# Mutations in a nanobody against ribonuclease III

The target is ribonuclease III from Euryarchaeota.

Target sequence: MQEDTDRQAAIRRFLGRPEIGRAHVPAASLAWYDAALTHRSYAHEQGDSGQYPDNERLEFLGDRVLNLVVAEILFRGSGDPEGILSARMEFARNQNLAAMIATAGIGFTDMIRVGCRQEKTPGIIAGALEAFIAALYLDAGLESAKNMVYSLFSDDILNYSTEKNYKKELQEYLQKREMPLPVYELVERDGDDHAPVFSYVVAVGDIPLGRGRGKNKGEATQEAARAALKQVKKSGGPP

Starting nanobody, numbered sequentially along the chain: DVQLVESGGGLVQPGGSLRLSCAASESLFRIHPMAWYRQGPGEQRELVAVIFLDGSTNYADSVKGRFTISRDNAKNMVYLLMSNLRPEDTAVYYCNRIRGGPWGQGTQVTVSS

This is the structural model for those sequences.
């Protein structure tokens, strides 16, 4: 009873954030947000089915709403041809969504409740985000759902490249395993001044993990991180 | 290139009014909800008002009923009409997207008798 009142108050405070703008919602709508933020592992631990609905049906709906809005942002934000727009829809993958909502710093992940032995994986975080978007859509309509997605993710969507996040992915992989941060070093500069080629190596604790080449530091270090990820995922971790 | 230019600040007496303006780049303005922030002396920057792409708005409790945010899509301009100003509204005012980003110089608003 007190726990439910505290949770409802926390959900109302979260809804009042400027990125969302829904400070005053009826109790019936609050139930959708509560369900959206409830993973099935929590609902399962609470016993009798139906007393604590989980977010899976809302996730199904929210996936479609989110994809519509991401596509709209990409369409409106660039002149890219259809093939490029389609490739950039990779933004909506669980890893990207989880990383971006964590970076947004609005406390979304803390709102998700999971079973006591369940870790909040990227899939769970992304699923809850999608479910929350569905709840907002049901409560306040498509324009309100769009306002949230535009507010939180427009920059991330428009700056997203299918190639750009290998360095970030490597860093996250290593941090989960409590390894040192990756270090990138230039090892070669080839070509003439009009078409230079840079070679970088990425290492962890003096152990080289990958090498990459590119037309600039950014491209070369991304390729080095890509190679390192392939290596560490094949071997089940860095040596 | 992202550019935000705030203007319209000044010295005003309590109870007075000011209209702030923000010129934003087309790429920023077309796809981002826009917001006004303020930062008083020694304080953190805080959100004051937001206007979404559909024209809906949201305000900090401290300014509700006194401030009005608006946007002119044709001119890529965001405005903040401030009425019934109080000494506690004294701050540097900034515009930006809701998540922030590179900040402009801001425009100083000083409310003093």
């Amino acid at each position: 009873m007190q726990e439910d009142t505290d949770r409802q108050a926390a959900i109302r405070r979260f809804l009042g954030r400027p990125e969302i703008g829904r400070a005053h919602v009826p109790a019936a709508s609050l139930a959708w947000y509560d369900a959206a933020l409830t993973h099935r592992s929590y609902a399962h631990e609470q016993g009798d089915s139906g007393q604590y609905p989980d977010n899976e049906r809302l996730e199904f709906l929210g996936d479609r709403v989110l994809n519509l809005v991401v596509a709209e942002i990409l369409f409106r934000g660039s002149g890219d041809p259809e093939g490029i727009l389609s490739a950039r829809m990779e933004f909506a993958r669980n890893q990207n969504l989880a990383a971006m909502i964590a970076t947004a710093g609005i406390g979304f992940t803390d709102m998700i409740r999971v079973g006591c032995r369940q870790e909040k994986t990227p899939g769970i975080i992304a699923g809850a985000l999608e479910a929350f978007i569905a709840a907002l859509y049901l409560d306040a309509g498509l324009e309100s759902a769009k306002n949230m997605v535009y507010s939180l993710f427009s920059d991330d969507i428009l700056n997203y490249s299918t190639e750009k996040n290998y360095k970030k992915e490597l860093q996250e992989y290593l941090q989960k395993r409590e390894m040192p941060l990756p270090v990138y070093e230039l090892v070669e500069r080839d070509g003439d001044d009009h078409a230079p080629v840079f070679s970088y190596v990425v290492a962890v604790g003096d152990i080289p993990l990958g090498r990459g080449r590119g037309k600039n530091k950014g491209e070369a270090t991304q390729e080095a991180a890509r190679a390192a990820l392939k290596q560490v995922k094949k071997s089940g971790g860095p040596p | 290139d992202v550019q935000l230019v705030e203007s319209g600040g000044g010295l005003v007496q309590p109870g007075g009014s000011l209209r702030l303006s923000c010129a934003a780049s087309e790429s920023l303005f077309r796809i981002h909800p826009m917001a006004w922030y303020r930062q008083g002396p020694g304080e953190q920057r805080e959100l004051v008002a937001v206007i979404f792409l559909d024209g809906s708005t949201n305000y900090a409790d401290s300014v509700k009923g006194r401030f009005t945010i608006s946007r002119d899509n044709a001119k890529n301009m965001v405005y903040l009409l401030m009425s019934n100003l109080r000494p506690e509204d004294t701050a540097v005012y900034y515009c930006n997207r809701i998540r922030g980003g590179p900040w402009g110089q801001g425009t100083q608003v000083t409310v003093s008798s």

All effects on binding are estimated from computed structures, and none has been tested by experiment.

## F52D

For this binder, F52D is predicted to hinder binding severely. In the starting design, which is the first incumbent, Phe52 of CDR2 rests against target Asn147. With aspartate there, the nanobody has no reliable placement on the target. A short, charged side chain probably cannot replace the broad packing surface of the aromatic ring.

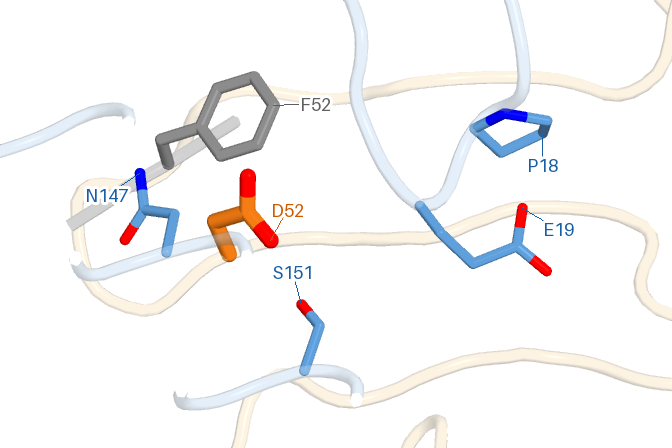
F52D, with the old side chain in gray, the new one in orange, and target Pro18, Glu19, Asn147 and Ser151 in blue. Here and below, any dashes link polar atoms that lie close in one sampled model; the text counts only contacts that most of the models share.

## L53I+R97I

L53I+R97I is expected to leave the binder about as potent at binding as the incumbent. In CDR2, Ile53 lies against target Tyr150, as leucine does. In CDR3, Ile97 gives up the arginine's salt bridge to target Asp155 but still packs against that residue, while binder His32 gains a hydrogen bond to target Ser154. The mutations could each be neutral or could offset one another, and the pair is not adopted.

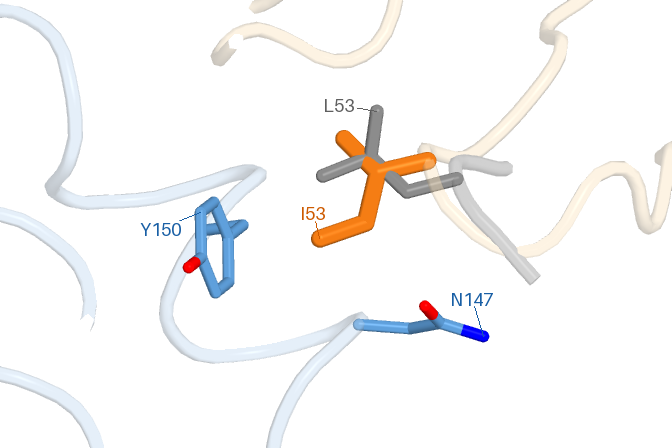
L53I beside target Asn147 and Tyr150.

## F52R+R99M

If F52R+R99M is tested, it is predicted to come out far behind the incumbent. Besides removing the Phe52 ring, it replaces Arg99 of CDR3, which packs against target Ala104 and Leu152, hydrogen-bonds to the Leu152 backbone and forms a salt bridge with Asp156. Methionine can supply neither polar interaction. No trustworthy complex emerges, and the loss cannot be divided between the two mutations.

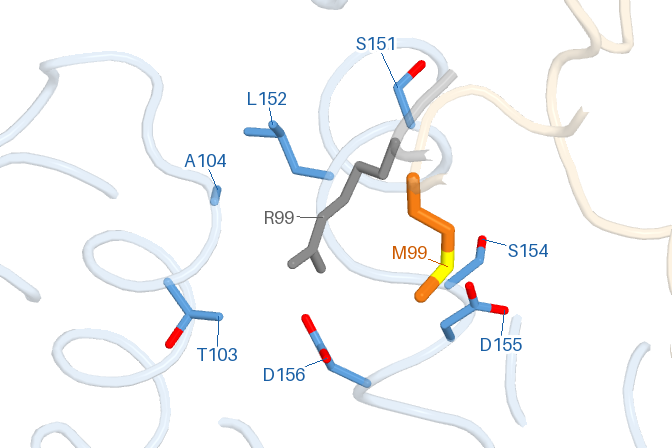
R99M, with the variant superimposed on the earlier design's pose, near target Ala104, Leu152 and Asp156.

## S56A+R99G

The variant S56A+R99G is computed to be strongly destabilizing for binding. Alanine lacks the hydroxyl with which Ser56 of CDR2 can hydrogen-bond to target Asn147, and glycine removes the entire Arg99 side chain while making CDR3 more flexible. The binding mode becomes uncertain, and either mutation could be responsible.

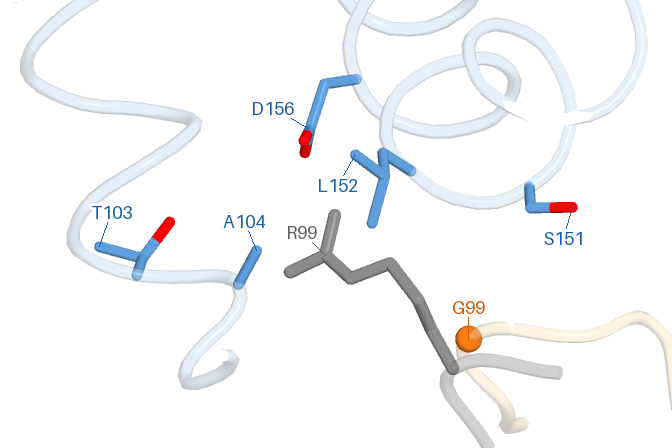
R99G among target Thr103, Ala104, Ser151, Leu152 and Asp156.

## R99V

Given R99V, the binder is expected to bind the target much worse. Valine offers some nonpolar surface, but it cannot reproduce the arginine's salt bridge to target Asp156 or donate a side-chain hydrogen bond to the Leu152 backbone. This mutation alone leaves the model without a dependable pose, suggesting that the reach and charged tip of Arg99 help anchor the nanobody.

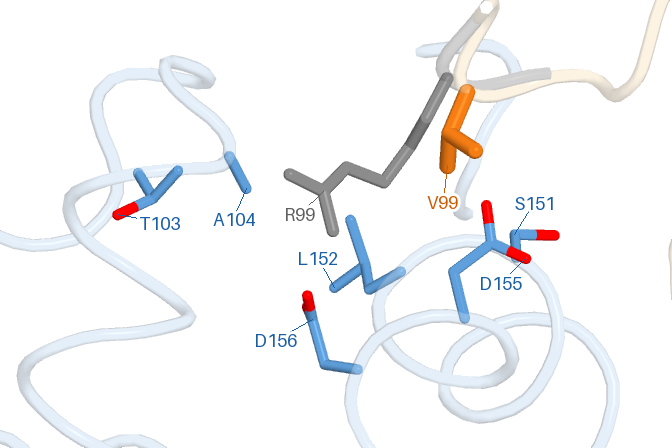
R99V, with the variant overlaid on the earlier design's pose, near target Ala104, Leu152 and Asp156.

## D54N+N58G

After D54N+N58G, the predicted affinity for the target is higher, and this variant becomes the incumbent. Asp54 of CDR2 hydrogen-bonds to target Asn147 but sits near the like charge of Glu143, whereas neutral Asn54 only brushes both. Also in CDR2, Asn58 grazes target Gly16, Arg17, Pro18 and Gly21, and Gly58 keeps faint contact with the last two.

Elsewhere, binder Ile31 gains packing against target Gly77, binder Phe52 gains packing against target Glu19, and binder His32 forms a hydrogen bond to target Ser154. Relief of charge repulsion is a plausible cause, as is closer seating allowed by glycine, but neither mutation is examined alone.

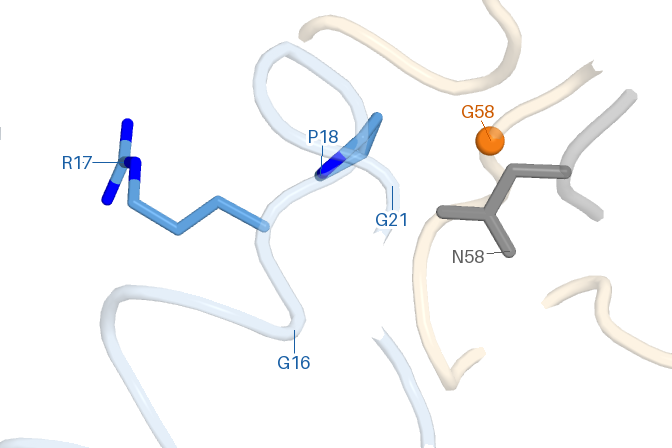
N58G beside target Gly16, Arg17, Pro18 and Gly21.

## R97E

In this binder, R97E is modeled as a major hindrance to binding. Arg97 packs against target Asp155 and pairs with its charge, whereas glutamate would bring one carboxylate up to another. That repulsion, together with lost packing, may explain why no convincing docked arrangement is found.

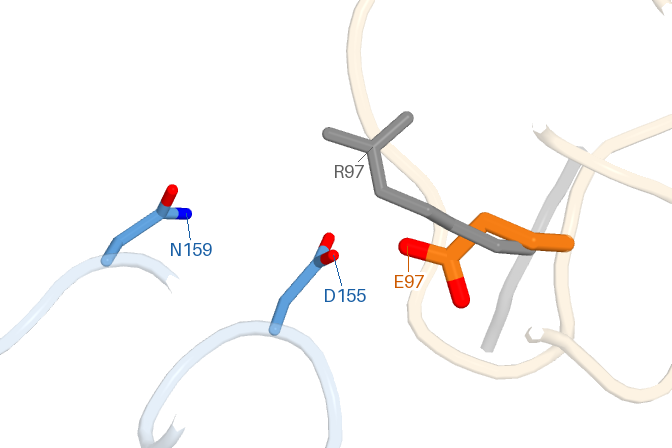
R97E with target Asp155 and Asn159.

## R97N

R97N is predicted to render the binder far less potent at binding than the incumbent. Again the complex cannot be modeled with confidence, so avoiding a negative charge next to target Asp155 is not enough. Asparagine lacks both the positive charge and the long aliphatic stem of Arg97, and this variant does not distinguish between those losses.

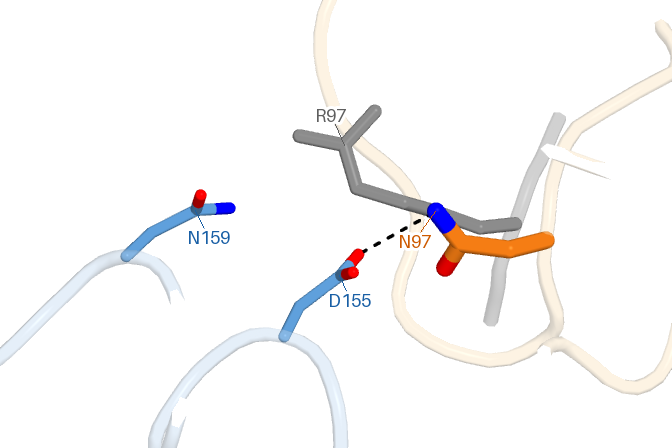
R97N with target Asp155 and Asn159.

## P33V

In a test, P33V would be expected to trail the incumbent by a wide margin. Pro33 of CDR1 sits against target Tyr150 and Ser151, and valine keeps both contacts, but the neighboring binder His32 loses its packing against target Ser154. This small change hardly accounts for so large a drop. The proline ring may hold CDR1 in a shape that suits the target helix.

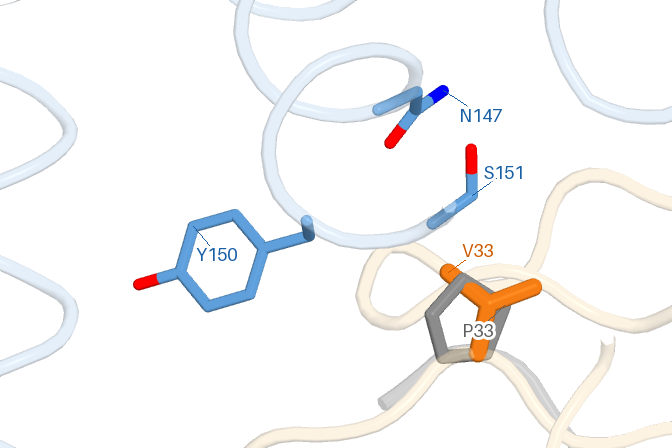
P33V, with the old binder superimposed on the new pose, near target Asn147, Tyr150 and Ser151.

## V50I

For V50I, the computed verdict is a large destabilization of binding. Like Val50 of CDR2, isoleucine contacts target Pro18. However, binder His32 loses its hydrogen bond to target Ser154, and Leu47 in the binder's framework no longer packs against target Glu19. The site may be so snug that one extra carbon disturbs the fit elsewhere.

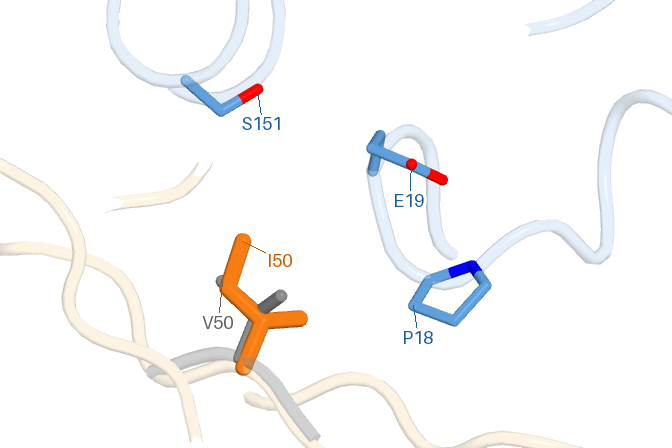
V50I beside target Pro18, Glu19 and Ser151.

## R97I

If the binder is given R97I, it is predicted to bind the target better, and the mutation joins D54N+N58G in the incumbent. Ile97 retains packing against target Asp155 without the salt bridge. Binder Ile31 loses its packing against target Leu158, as does binder Arg99 against target Leu152, so the contacts do not readily explain the gain.

Set beside glutamate and asparagine, isoleucine suggests that aliphatic bulk matters more here than positive charge. The neutral result of L53I+R97I may reflect either a cost of L53I or the absence of D54N+N58G.

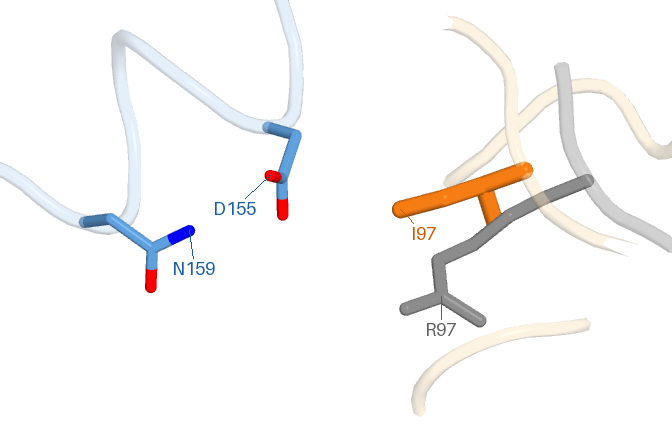
R97I with target Asp155 and Asn159.

## H32K

After H32K, the modeled affinity is much lower. His32 of CDR1 hydrogen-bonds to target Ser154 and lies against both Ser154 and Asp155, while the lysine variant has no well-defined binding mode. Although a positive charge might seem suited to Asp155, a flexible lysine probably cannot match the compact ring's combination of packing and directional hydrogen bonding.

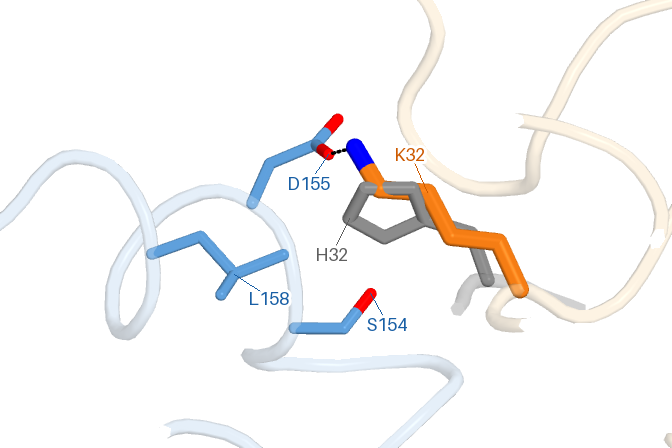
H32K near target Ser154, Asp155 and Leu158.

## P33I+I98S

For this binder, P33I+I98S is expected to impair binding greatly. In the incumbent, Pro33 meets target Tyr150 and Ser151, and Ile98 of CDR3 meets target Glu19 and Ser151. The variant cannot be placed reliably, so its contacts are unknown. Given the result of P33V, losing the proline could be sufficient, and the effect of Ser98 remains unresolved.

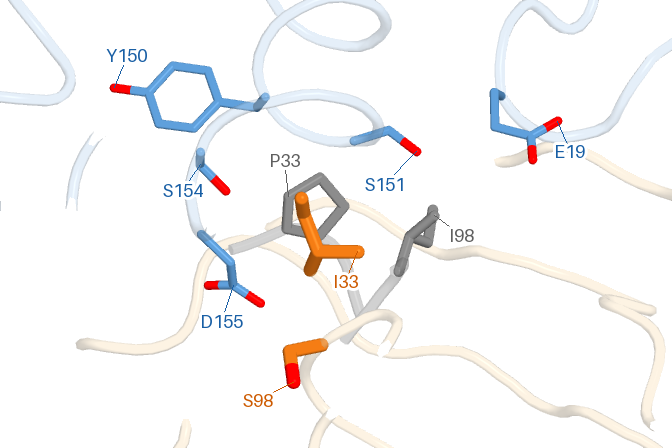
P33I+I98S among target Glu19, Tyr150, Ser151, Ser154 and Asp155.

## P33N

Relative to the incumbent, P33N is computed to make the nanobody a far weaker binder. Asn33 trades the proline's packing for hydrogen bonds to target Ser151 and the backbone of target Asn147. Binder Ile31 and Arg99 also regain their packing against target Leu158 and Leu152, respectively. That these additions fail to compensate supports the inference that proline's shape and rigidity are what count.

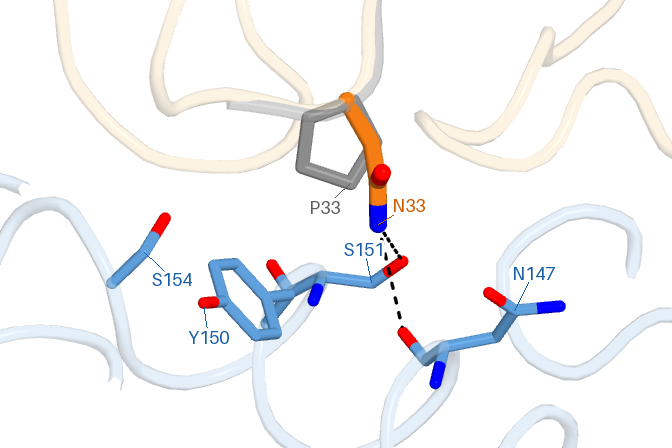
P33N beside target Asn147, Tyr150, Ser151 and Ser154.

## R99Y

If tested, R99Y is predicted to fall well behind the incumbent. Tyrosine abandons the arginine's contact with target Ala104, its hydrogen bond to the Leu152 backbone and its salt bridge to Asp156. It instead hydrogen-bonds to target Arg17 and Glu19 and packs against Glu19, Ile106, Ser151 and Leu152.

The nanobody moves on the target. Its Ile31 picks up target Tyr150 and Leu158, but its Pro33, Leu47 and Phe52 lose target Ser151, Glu19 and Ile20, respectively. The new contacts appear to be a poor exchange for the arginine anchor.

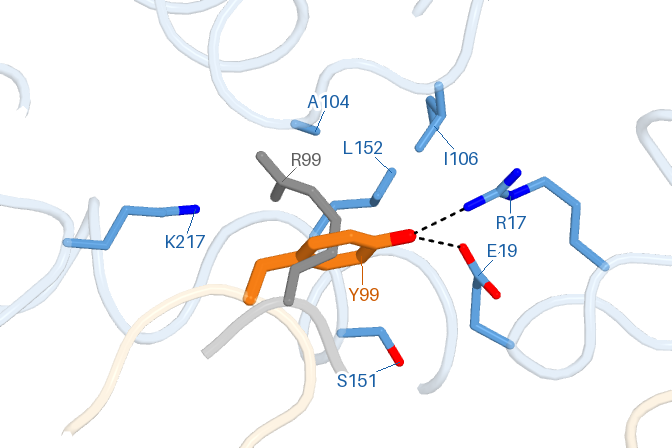
R99Y among target Arg17, Glu19, Ala104, Ile106, Ser151 and Leu152.

## I98T

The computed verdict on I98T is that it stabilizes binding, and the mutation is kept. Ile98 packs against target Glu19 and Ser151. Threonine gives up the former contact, keeps the latter and adds a hydrogen bond to the Ser151 backbone. It probably suits the site by preserving a β-branched shape while supplying a hydroxyl. The gain comes even though binder Arg30 now lies near the like charge of target Arg76.

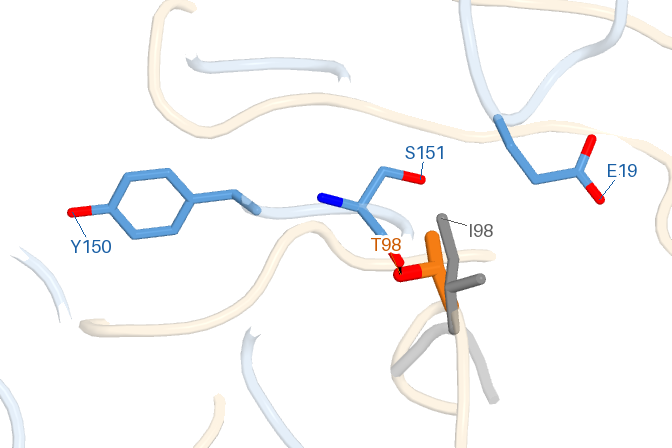
I98T with target Glu19, Tyr150 and Ser151.

## D54N+N58G+R97I+I98T

The best design overall carries D54N+N58G+R97I+I98T. It is predicted to bind far better than the starting nanobody, and its interface is modeled with confidence.

Final sequence: DVQLVESGGGLVQPGGSLRLSCAASESLFRIHPMAWYRQGPGEQRELVAVIFLNGSTGYADSVKGRFTISRDNAKNMVYLLMSNLRPEDTAVYYCNITRGGPWGQGTQVTVSS

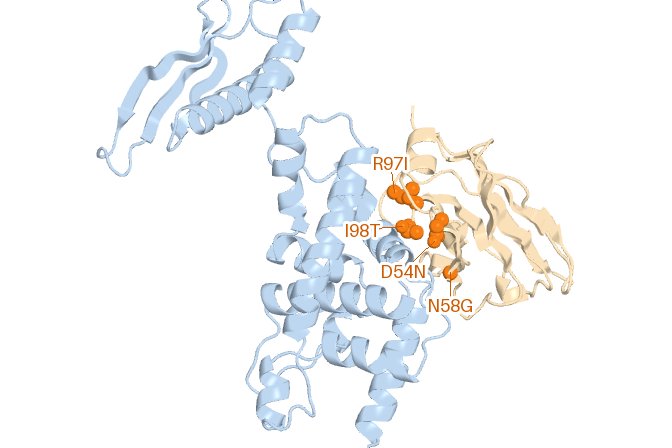
The whole final complex, with the target in pale blue, the binder in pale orange and the side chains that differ from the start as orange spheres.

The predictions favor a binder that grips the helical target surface from Asn147 to Asp156 while covering the loop from Pro18 to Gly21. In CDR3, they favor arginine at 99 to reach target Asp156 and the Leu152 backbone, threonine at 98 to bond to the target Ser151 backbone, and aliphatic bulk at 97 against target Asp155. In CDR1, they favor histidine at 32 facing target Ser154 and proline at 33 against target Tyr150 and Ser151.

In CDR2, the preferred design has a compact valine at 50 against target Pro18 and an aromatic ring at 52 spanning the target's loop and helix. Its neutral Asn54 and Ser56 both hydrogen-bond to target Asn147 in the final model, although Asn54 is supported only in combination with Gly58.

The predictions disfavor aspartate at binder position 52, glutamate or asparagine at 97, lysine at 32, added bulk at 50, and every replacement tried for Pro33 or Arg99. New hydrogen bonds appear worthwhile only when they leave these anchoring residues in place.